# Side-chain swaps in a nanobody against an Auchenorrhyncha protein-tyrosine-phosphatase

This site on a protein-tyrosine-phosphatase from Auchenorrhyncha poses a problem of mixed chemistry. A strand offers backbone hydrogen bonds and hydrophobic side chains, with acidic and basic residues close by. A binder has to cover the greasy surface without leaving polar groups buried and unpaired.

Target sequence: MTVEVDSCPQQENDLGGDNNQKKTAVSDLFSISEVAPELLLCGAAAVNEDSLKAAGGVDCVISAAPELPPPPLPPQSLIMVLRIPVLDNLSEDILTHLHRVADCINEIKCKGGRTLVHCVAGVSRSASLCLAYLIKYHNMSLRRAFQHLRSRRRCVRPNSHFFYQLIQFEREVKGKASVEMRHNPAARAIIPDVYEEEYVKTLHYQNRNIGRH

Starting nanobody (VHH): QVQLVESGGGLVQAGGSLRLSCAASGLTFRLLTMAWFRRAPGKEREFVAAILTFWGDTYYADSVKGRFTISRDHAKNTVSLQMNSLRPEDTAVYYCAADRTFELRTTGRVEAYAYWGQGTRVTVSA

In silico complex, binder last:
Amino acid sequence: MTVEVDSCPQQENDLGGDNNQKKTAVSDLFSISEVAPELLLCGAAAVNEDSLKAAGGVDCVISAAPELPPPPLPPQSLIMVLRIPVLDNLSEDILTHLHRVADCINEIKCKGGRTLVHCVAGVSRSASLCLAYLIKYHNMSLRRAFQHLRSRRRCVRPNSHFFYQLIQFEREVKGKASVEMRHNPAARAIIPDVYEEEYVKTLHYQNRNIGRH
Amino acid sequence: QVQLVESGGGLVQAGGSLRLSCAASGLTFRLLTMAWFRRAPGKEREFVAAILTFWGDTYYADSVKGRFTISRDHAKNTVSLQMNSLRPEDTAVYYCAADRTFELRTTGRVEAYAYWGQGTRVTVSA
């Protein structure tokens, strides 16, 4: 099953790189990833009472999927819900939410609580919010934060517009940037440099085809 | 359960000031948003102001911005509405509302709030 609302513009050639072939599987839709002891990340399908209990419980859910109904939590739940009105597309402004969401996660942590952040697939919007928290409160560069997040949830891939905004956030918080936006011939787009390895096989295929029979 | 009790309503002259309070009791530690709404005679409830209880962010209806200030006392589990430069059109029953959910696009909607007080009347004489 694909999760088109939460996805970046698609890399739709059959020549794709390694990460393009590891699209969100059904099991990823229901998995909750532990980014840190205080911070969980998932798609919307995993946000239900049983899954949250199995993950050890949470005190706050941050939902970055305004196109979906509110998370299906029972009325007697004491879980706080903060809804972030950002769509997953190349014109959306997530930057204006990064400080407040990071601060919210930290406030909950300081009170001994846990926060779950989700969007539709747990790939782009919610990942971007988690990266902002790691940069601001775990003192990580954007590059290291992305590597850490990917190690906990392999499908993480903020759209390139959100990544550009994360670079600006890193500059604001840390005074420098650790990731650059670069034109990539195989992607035929400006992408963050941390995505370049996804296109290595595509580039090799393109080079083999040039001028050959 | 959460219970909300308003106080501080009364009669005041135009140009005057009044401070409303809303005391929250019960399972209040999970309230994320508290708000004030008002209902003038013959009208529907309208949004006045809201505050995020943890973060202190505030939101105001255009009609009261600059004149009204919402604030929170964490120690007493109370939310206050300081109303300055009152006008006769501010005459209404003022209601305290609260919810464990926050969504900016719906903060001004009655349907966003699960808990309601019984209201306190404010009358502003000309």

All structures and binding changes here are computed, not measured. Numbering runs sequentially along each chain and follows no antibody scheme. Residues belong to the binder unless marked as the target's. Each candidate is made from, and compared with, the best design so far, called the reference.

## R100G

The predicted effect of R100G on binding is strongly unfavorable. In CDR3, R100 hydrogen-bonds to the backbone of target S77 and I79 and pairs its own backbone with target V81. The glycine variant has no reliable pose, perhaps because removing the side chain leaves this segment too flexible.

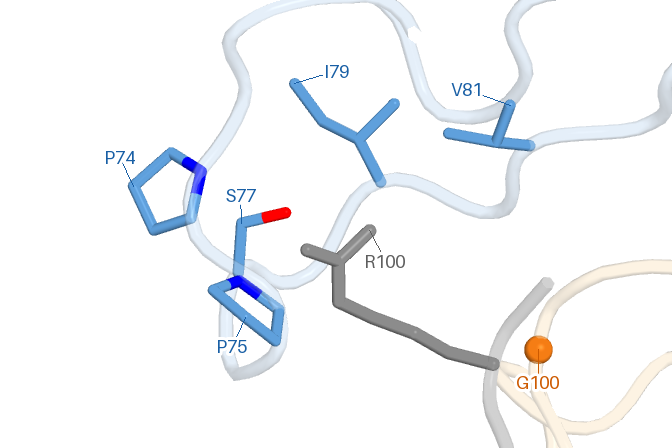
R100G beside target S77, I79 and V81, with the old side chain gray, the new residue orange and target residues blue. Each close-up shows one of several predicted models, with close polar atoms joined by dashes; only those that persist from model to model count as bonds in the text.

## R30L/R100V

Under R30L/R100V, predicted affinity falls steeply. R30 in CDR1 forms a salt bridge with target D59, and both arginines hydrogen-bond to the target backbone. Aliphatic side chains can do neither, but the candidate has no dependable pose and the two effects cannot be separated.

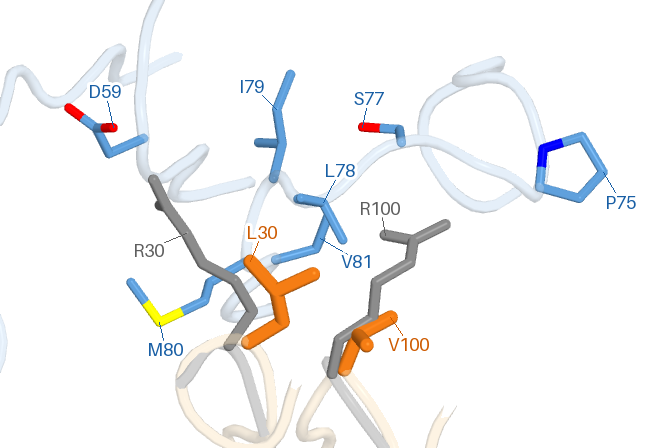
R30L/R100V laid onto the reference pose, near target D59, S77, L78 and I79.

## E103D/R105S

E103D/R105S leaves the modelled hold about as it was, and the reference stands. In CDR3, the shorter D103 keeps the salt bridge to target R83. S105 gives up arginine's contact with target P85, and F54 leaves target M80, suggesting that neither contact is essential here.

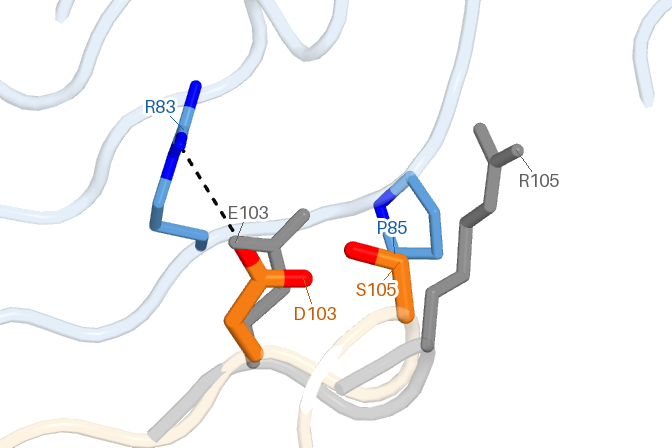
E103D/R105S with target R83 and P85.

## F102I

After F102I, the binder is predicted to hold about as tightly as the reference, so the swap is not kept. Isoleucine preserves this CDR3 position's backbone bonds to target V81 and R83 and its packing against target L82, while also reaching target M80. The pose shifts, and R30 trades its salt bridge with target D59 for one with target E107. An aromatic ring appears optional.

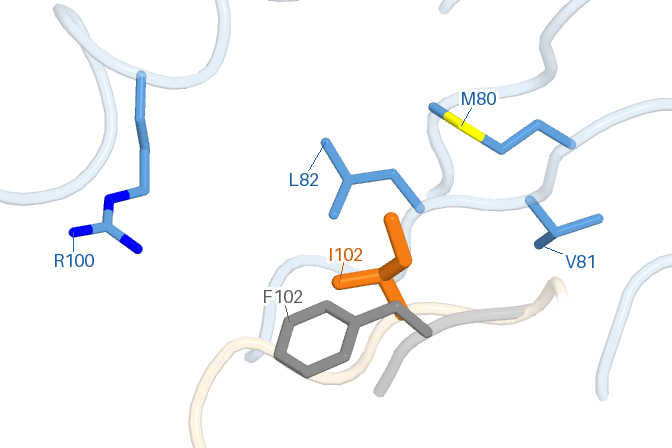
F102I with target M80, V81 and L82.

## F29D

With F29D, predicted engagement strengthens, and this candidate becomes the reference. F29 in CDR1 only grazes target L78, whereas D29 lies at the fringe of target M80 and K111. An acid near that lysine may help, although such faint contacts explain little, and R30 actually loses some of its own.

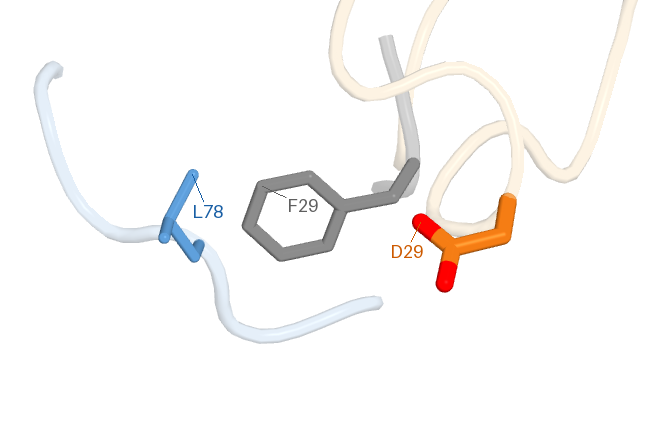
F29D with target L78.

## R30Y

The computed effect of R30Y on binding is unfavorable. Arginine pairs with target D59, hydrogen-bonds to the backbone of target L78 and rests against target M80. Tyrosine merely leans on target L78. New hydrogen bonds from binder R100 apparently cannot make up for the missing charge pair.

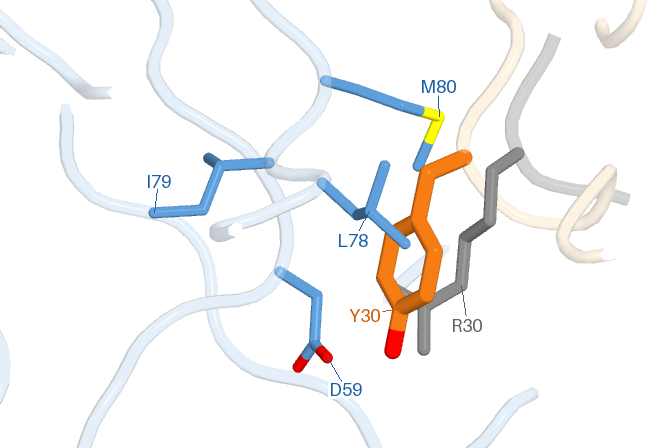
R30Y with target D59, L78 and M80.

## D29M/E103Y

Under D29M/E103Y, expected affinity drops sharply, and no credible pose emerges. The candidate removes both the acid near target K111 and the acid paired with target R83. Either loss could contribute.

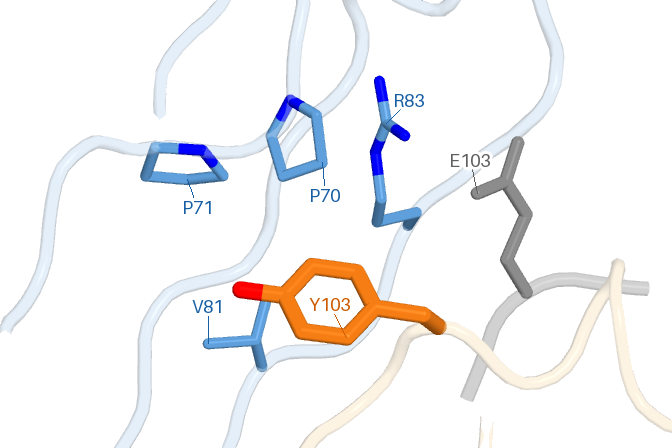
E103Y laid onto the reference pose, near target P70, P71, V81 and R83.

## L104E

L104E makes the predicted hold tighter and is carried forward. Neither residue at this CDR3 position has a steady target contact, although R30 regains its packing against target D59. Glutamate may suit an exposed position better than leucine, but the contacts do not settle the cause.

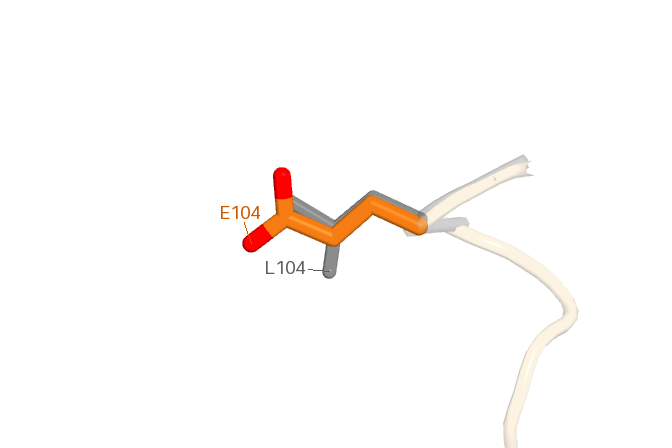
L104E, with no target residue close enough to be drawn.

## Y59D/F102D

After Y59D/F102D, the binder is expected to hold far more loosely, and its placement is uncertain. Y59 in CDR2 only brushes target R100, while F102 lies against target L82. Since isoleucine is tolerated at 102, a charge on that hydrophobic surface is a plausible problem, though Y59D may also matter.

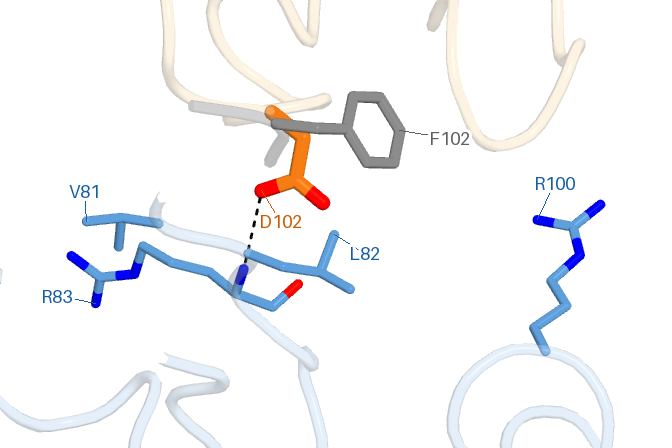
F102D with target V81, L82 and R83.

## R100I/E103D

With R100I/E103D, modelled engagement intensifies, and both swaps enter the reference. Like the arginine in the preceding reference, I100 touches target L78 and pairs its backbone with target V81. D103 retains the salt bridge to target R83. Elsewhere, R30 and R105 gain hydrogen bonds to the backbone of target D59 and P66, respectively, and W55 leaves target C104. Isoleucine's preference for strand geometry may help, but neither swap is tested alone.

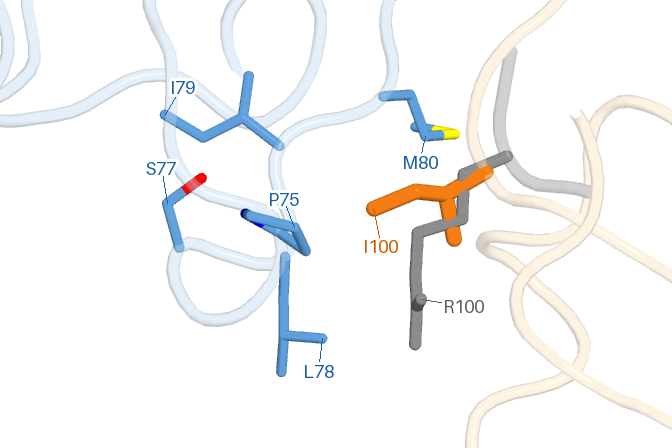
R100I with target L78, I79 and M80.

## L32Y

For L32Y, the predicted effect on binding is severely unfavorable. L32 in CDR1 nestles against target M80 and L82. The tyrosine variant cannot be placed reliably, possibly because its rigid, polar-tipped ring fits this hydrophobic patch poorly.

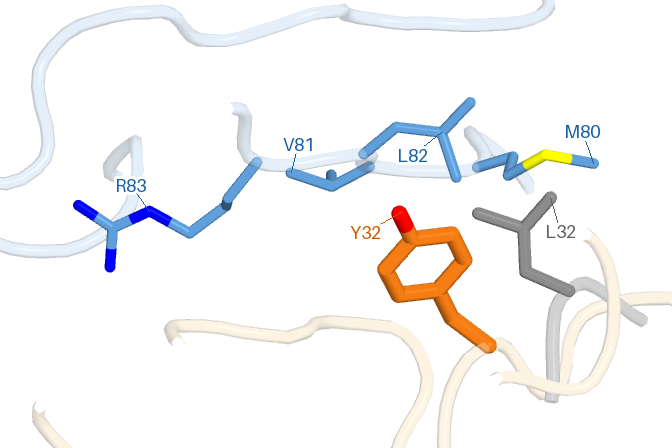
L32Y with target M80 and L82.

## L32N/I100V

Under L32N/I100V, computed affinity plunges and the pose is unresolved. Asparagine puts a polar amide where leucine covers target M80 and L82, and valine shortens the side chain against target L78. Both could erode hydrophobic packing.

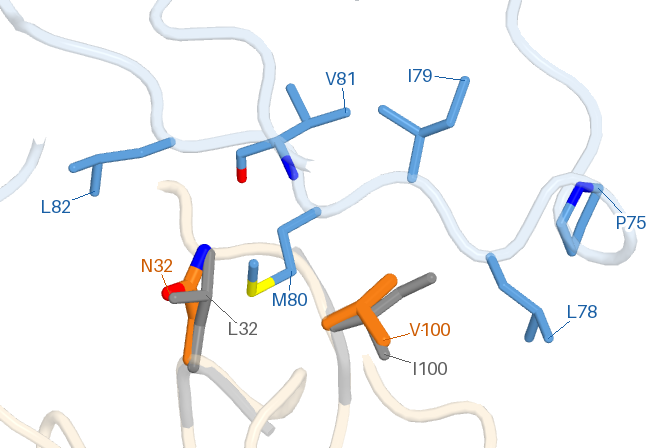
L32N/I100V laid onto the reference pose, near target L78, M80, V81 and L82.

## L32K/T101H

L32K/T101H leaves the predicted hold much looser, with no trustworthy pose. Lysine brings charge to the position facing target M80 and L82, while histidine adds bulk where T101 in CDR3 meets target V81. The result fits a preference for leucine at 32 without isolating it.

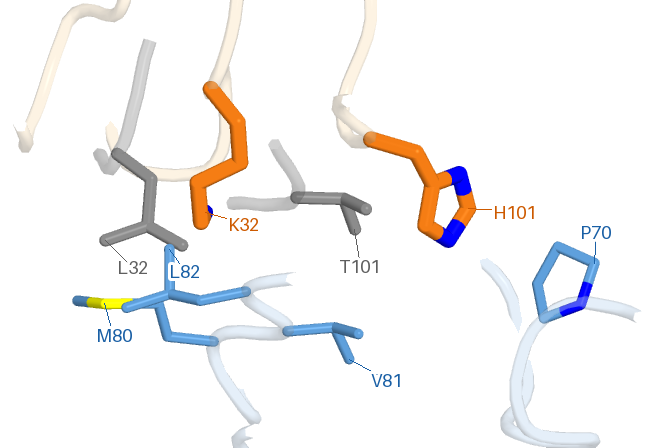
L32K/T101H with target M80, V81 and L82.

## R30N/R105F

After R30N/R105F, the modelled grip is far weaker than the reference's. N30 still touches target M80 but loses the salt bridge to target D59 and the hydrogen bonds to the target backbone. F105 exchanges arginine's hydrogen bond to the backbone of target P66 for packing against target P85. Removing a positive charge near target R83 seems insufficient to offset these losses.

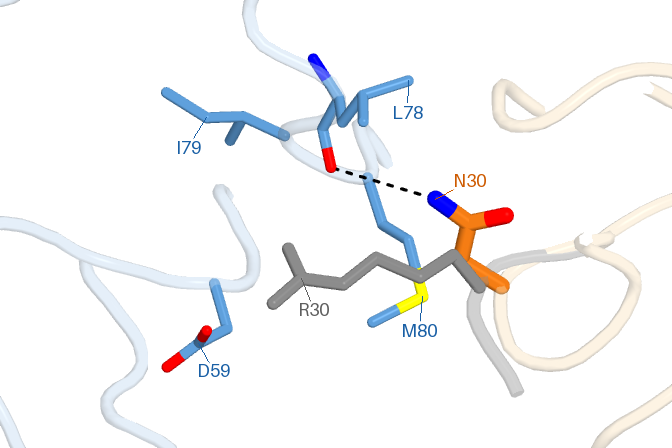
R30N with target D59, L78 and M80.

## L52N/F54L

With L52N/F54L, predicted engagement improves, and both CDR2 swaps are kept. Position 52 has no stable target contact before or after. F54 lies against target helix residues C104, E107 and I108, whereas L54 meets target L82 on the strand. Binder E104 also gains contact with target P85. Better coverage of the strand may explain the gain, though the credit belongs to the pair.

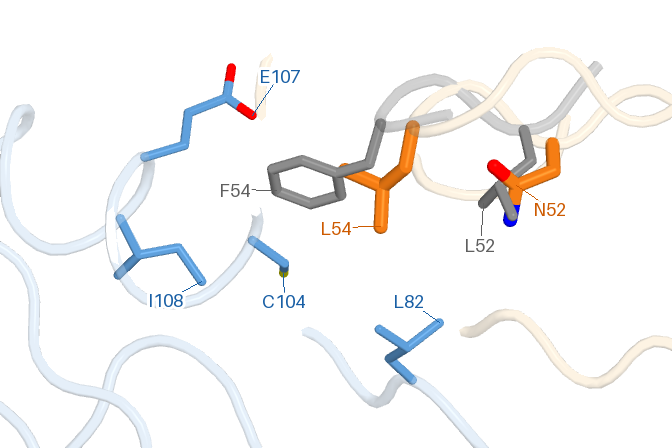
L52N/F54L with target L82, C104, E107 and I108.

## W55E/T101F

The expected effect of W55E/T101F on binding is highly unfavorable, and no convincing pose results. W55 in CDR2 lies against target L82 and R100. Glutamate could in principle pair with that arginine but sacrifices a broad packing surface, while phenylalanine may be too large for threonine's place beside target V81.

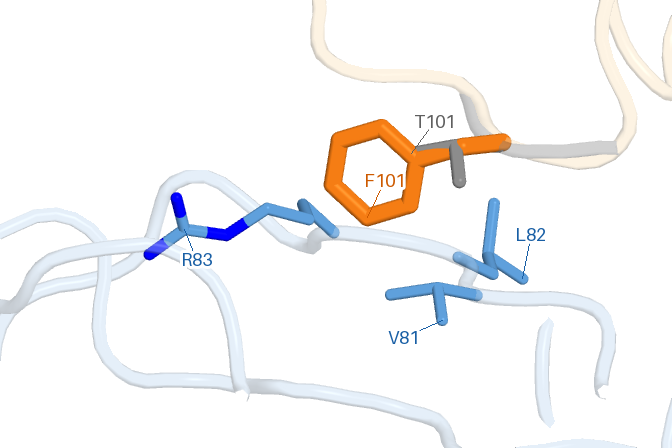
T101F laid onto the reference pose, near target V81, L82 and R83.

## W55Q/E104L

Under W55Q/E104L, predicted affinity falls a long way. Q55 keeps contact with target L82 and reaches target C104 but leaves target R100. L104 loses the contact with target P85 and undoes an earlier favorable swap. L32 and I100 also come off target M80, and L54 off target L82, suggesting a general loosening of the hydrophobic cluster.

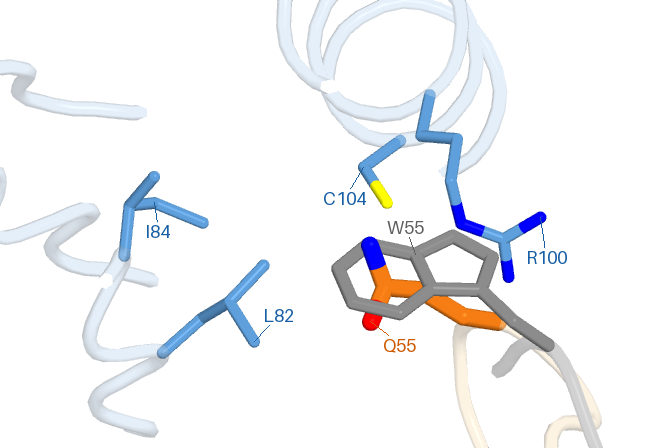
W55Q with target L82, R100 and C104.

## F29D/L52N/F54L/R100I/E103D/L104E

The best design in the series carries these swaps, and its predicted binding is far better than that of the starting nanobody. Its interface is modelled with confidence.

Final sequence: QVQLVESGGGLVQAGGSLRLSCAASGLTDRLLTMAWFRRAPGKEREFVAAINTLWGDTYYADSVKGRFTISRDHAKNTVSLQMNSLRPEDTAVYYCAADITFDERTTGRVEAYAYWGQGTRVTVSA

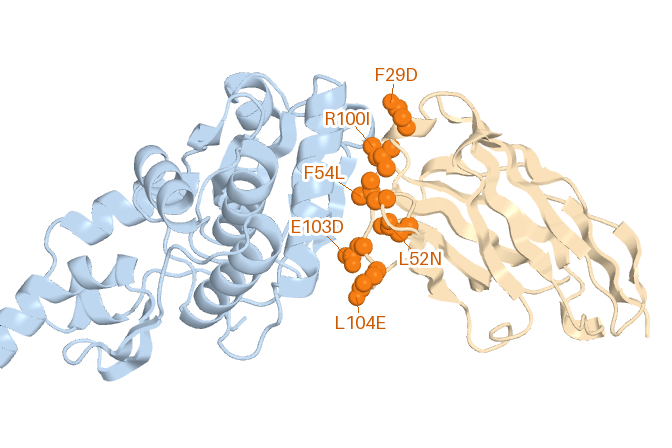
The whole final complex, with the target pale blue, the binder pale orange and side chains that differ from the start as orange spheres.

## What this target wants

The predictions favor a CDR3 backbone that pairs with target V81 and R83 through positions 100 and 102, surrounded by hydrophobic packing. L32, L54, W55, I100 and F102 together cover target M80 and L82. Isoleucine also serves at 102, and a compact threonine sits at 101.

Around this core, the favored designs match charges: R30 with target D59, D57 with target R100, and either acid at 103 with target R83. Acids are also favored at the peripheral positions 29 and 104, for less clear reasons.

The predictions argue most directly against glycine at 100 and tyrosine at 30 or 32. Paired swaps add more tentative warnings against other replacements of R30, polar residues at 32, 55 or 102, bulky rings at 101, and loss of the acid at 103.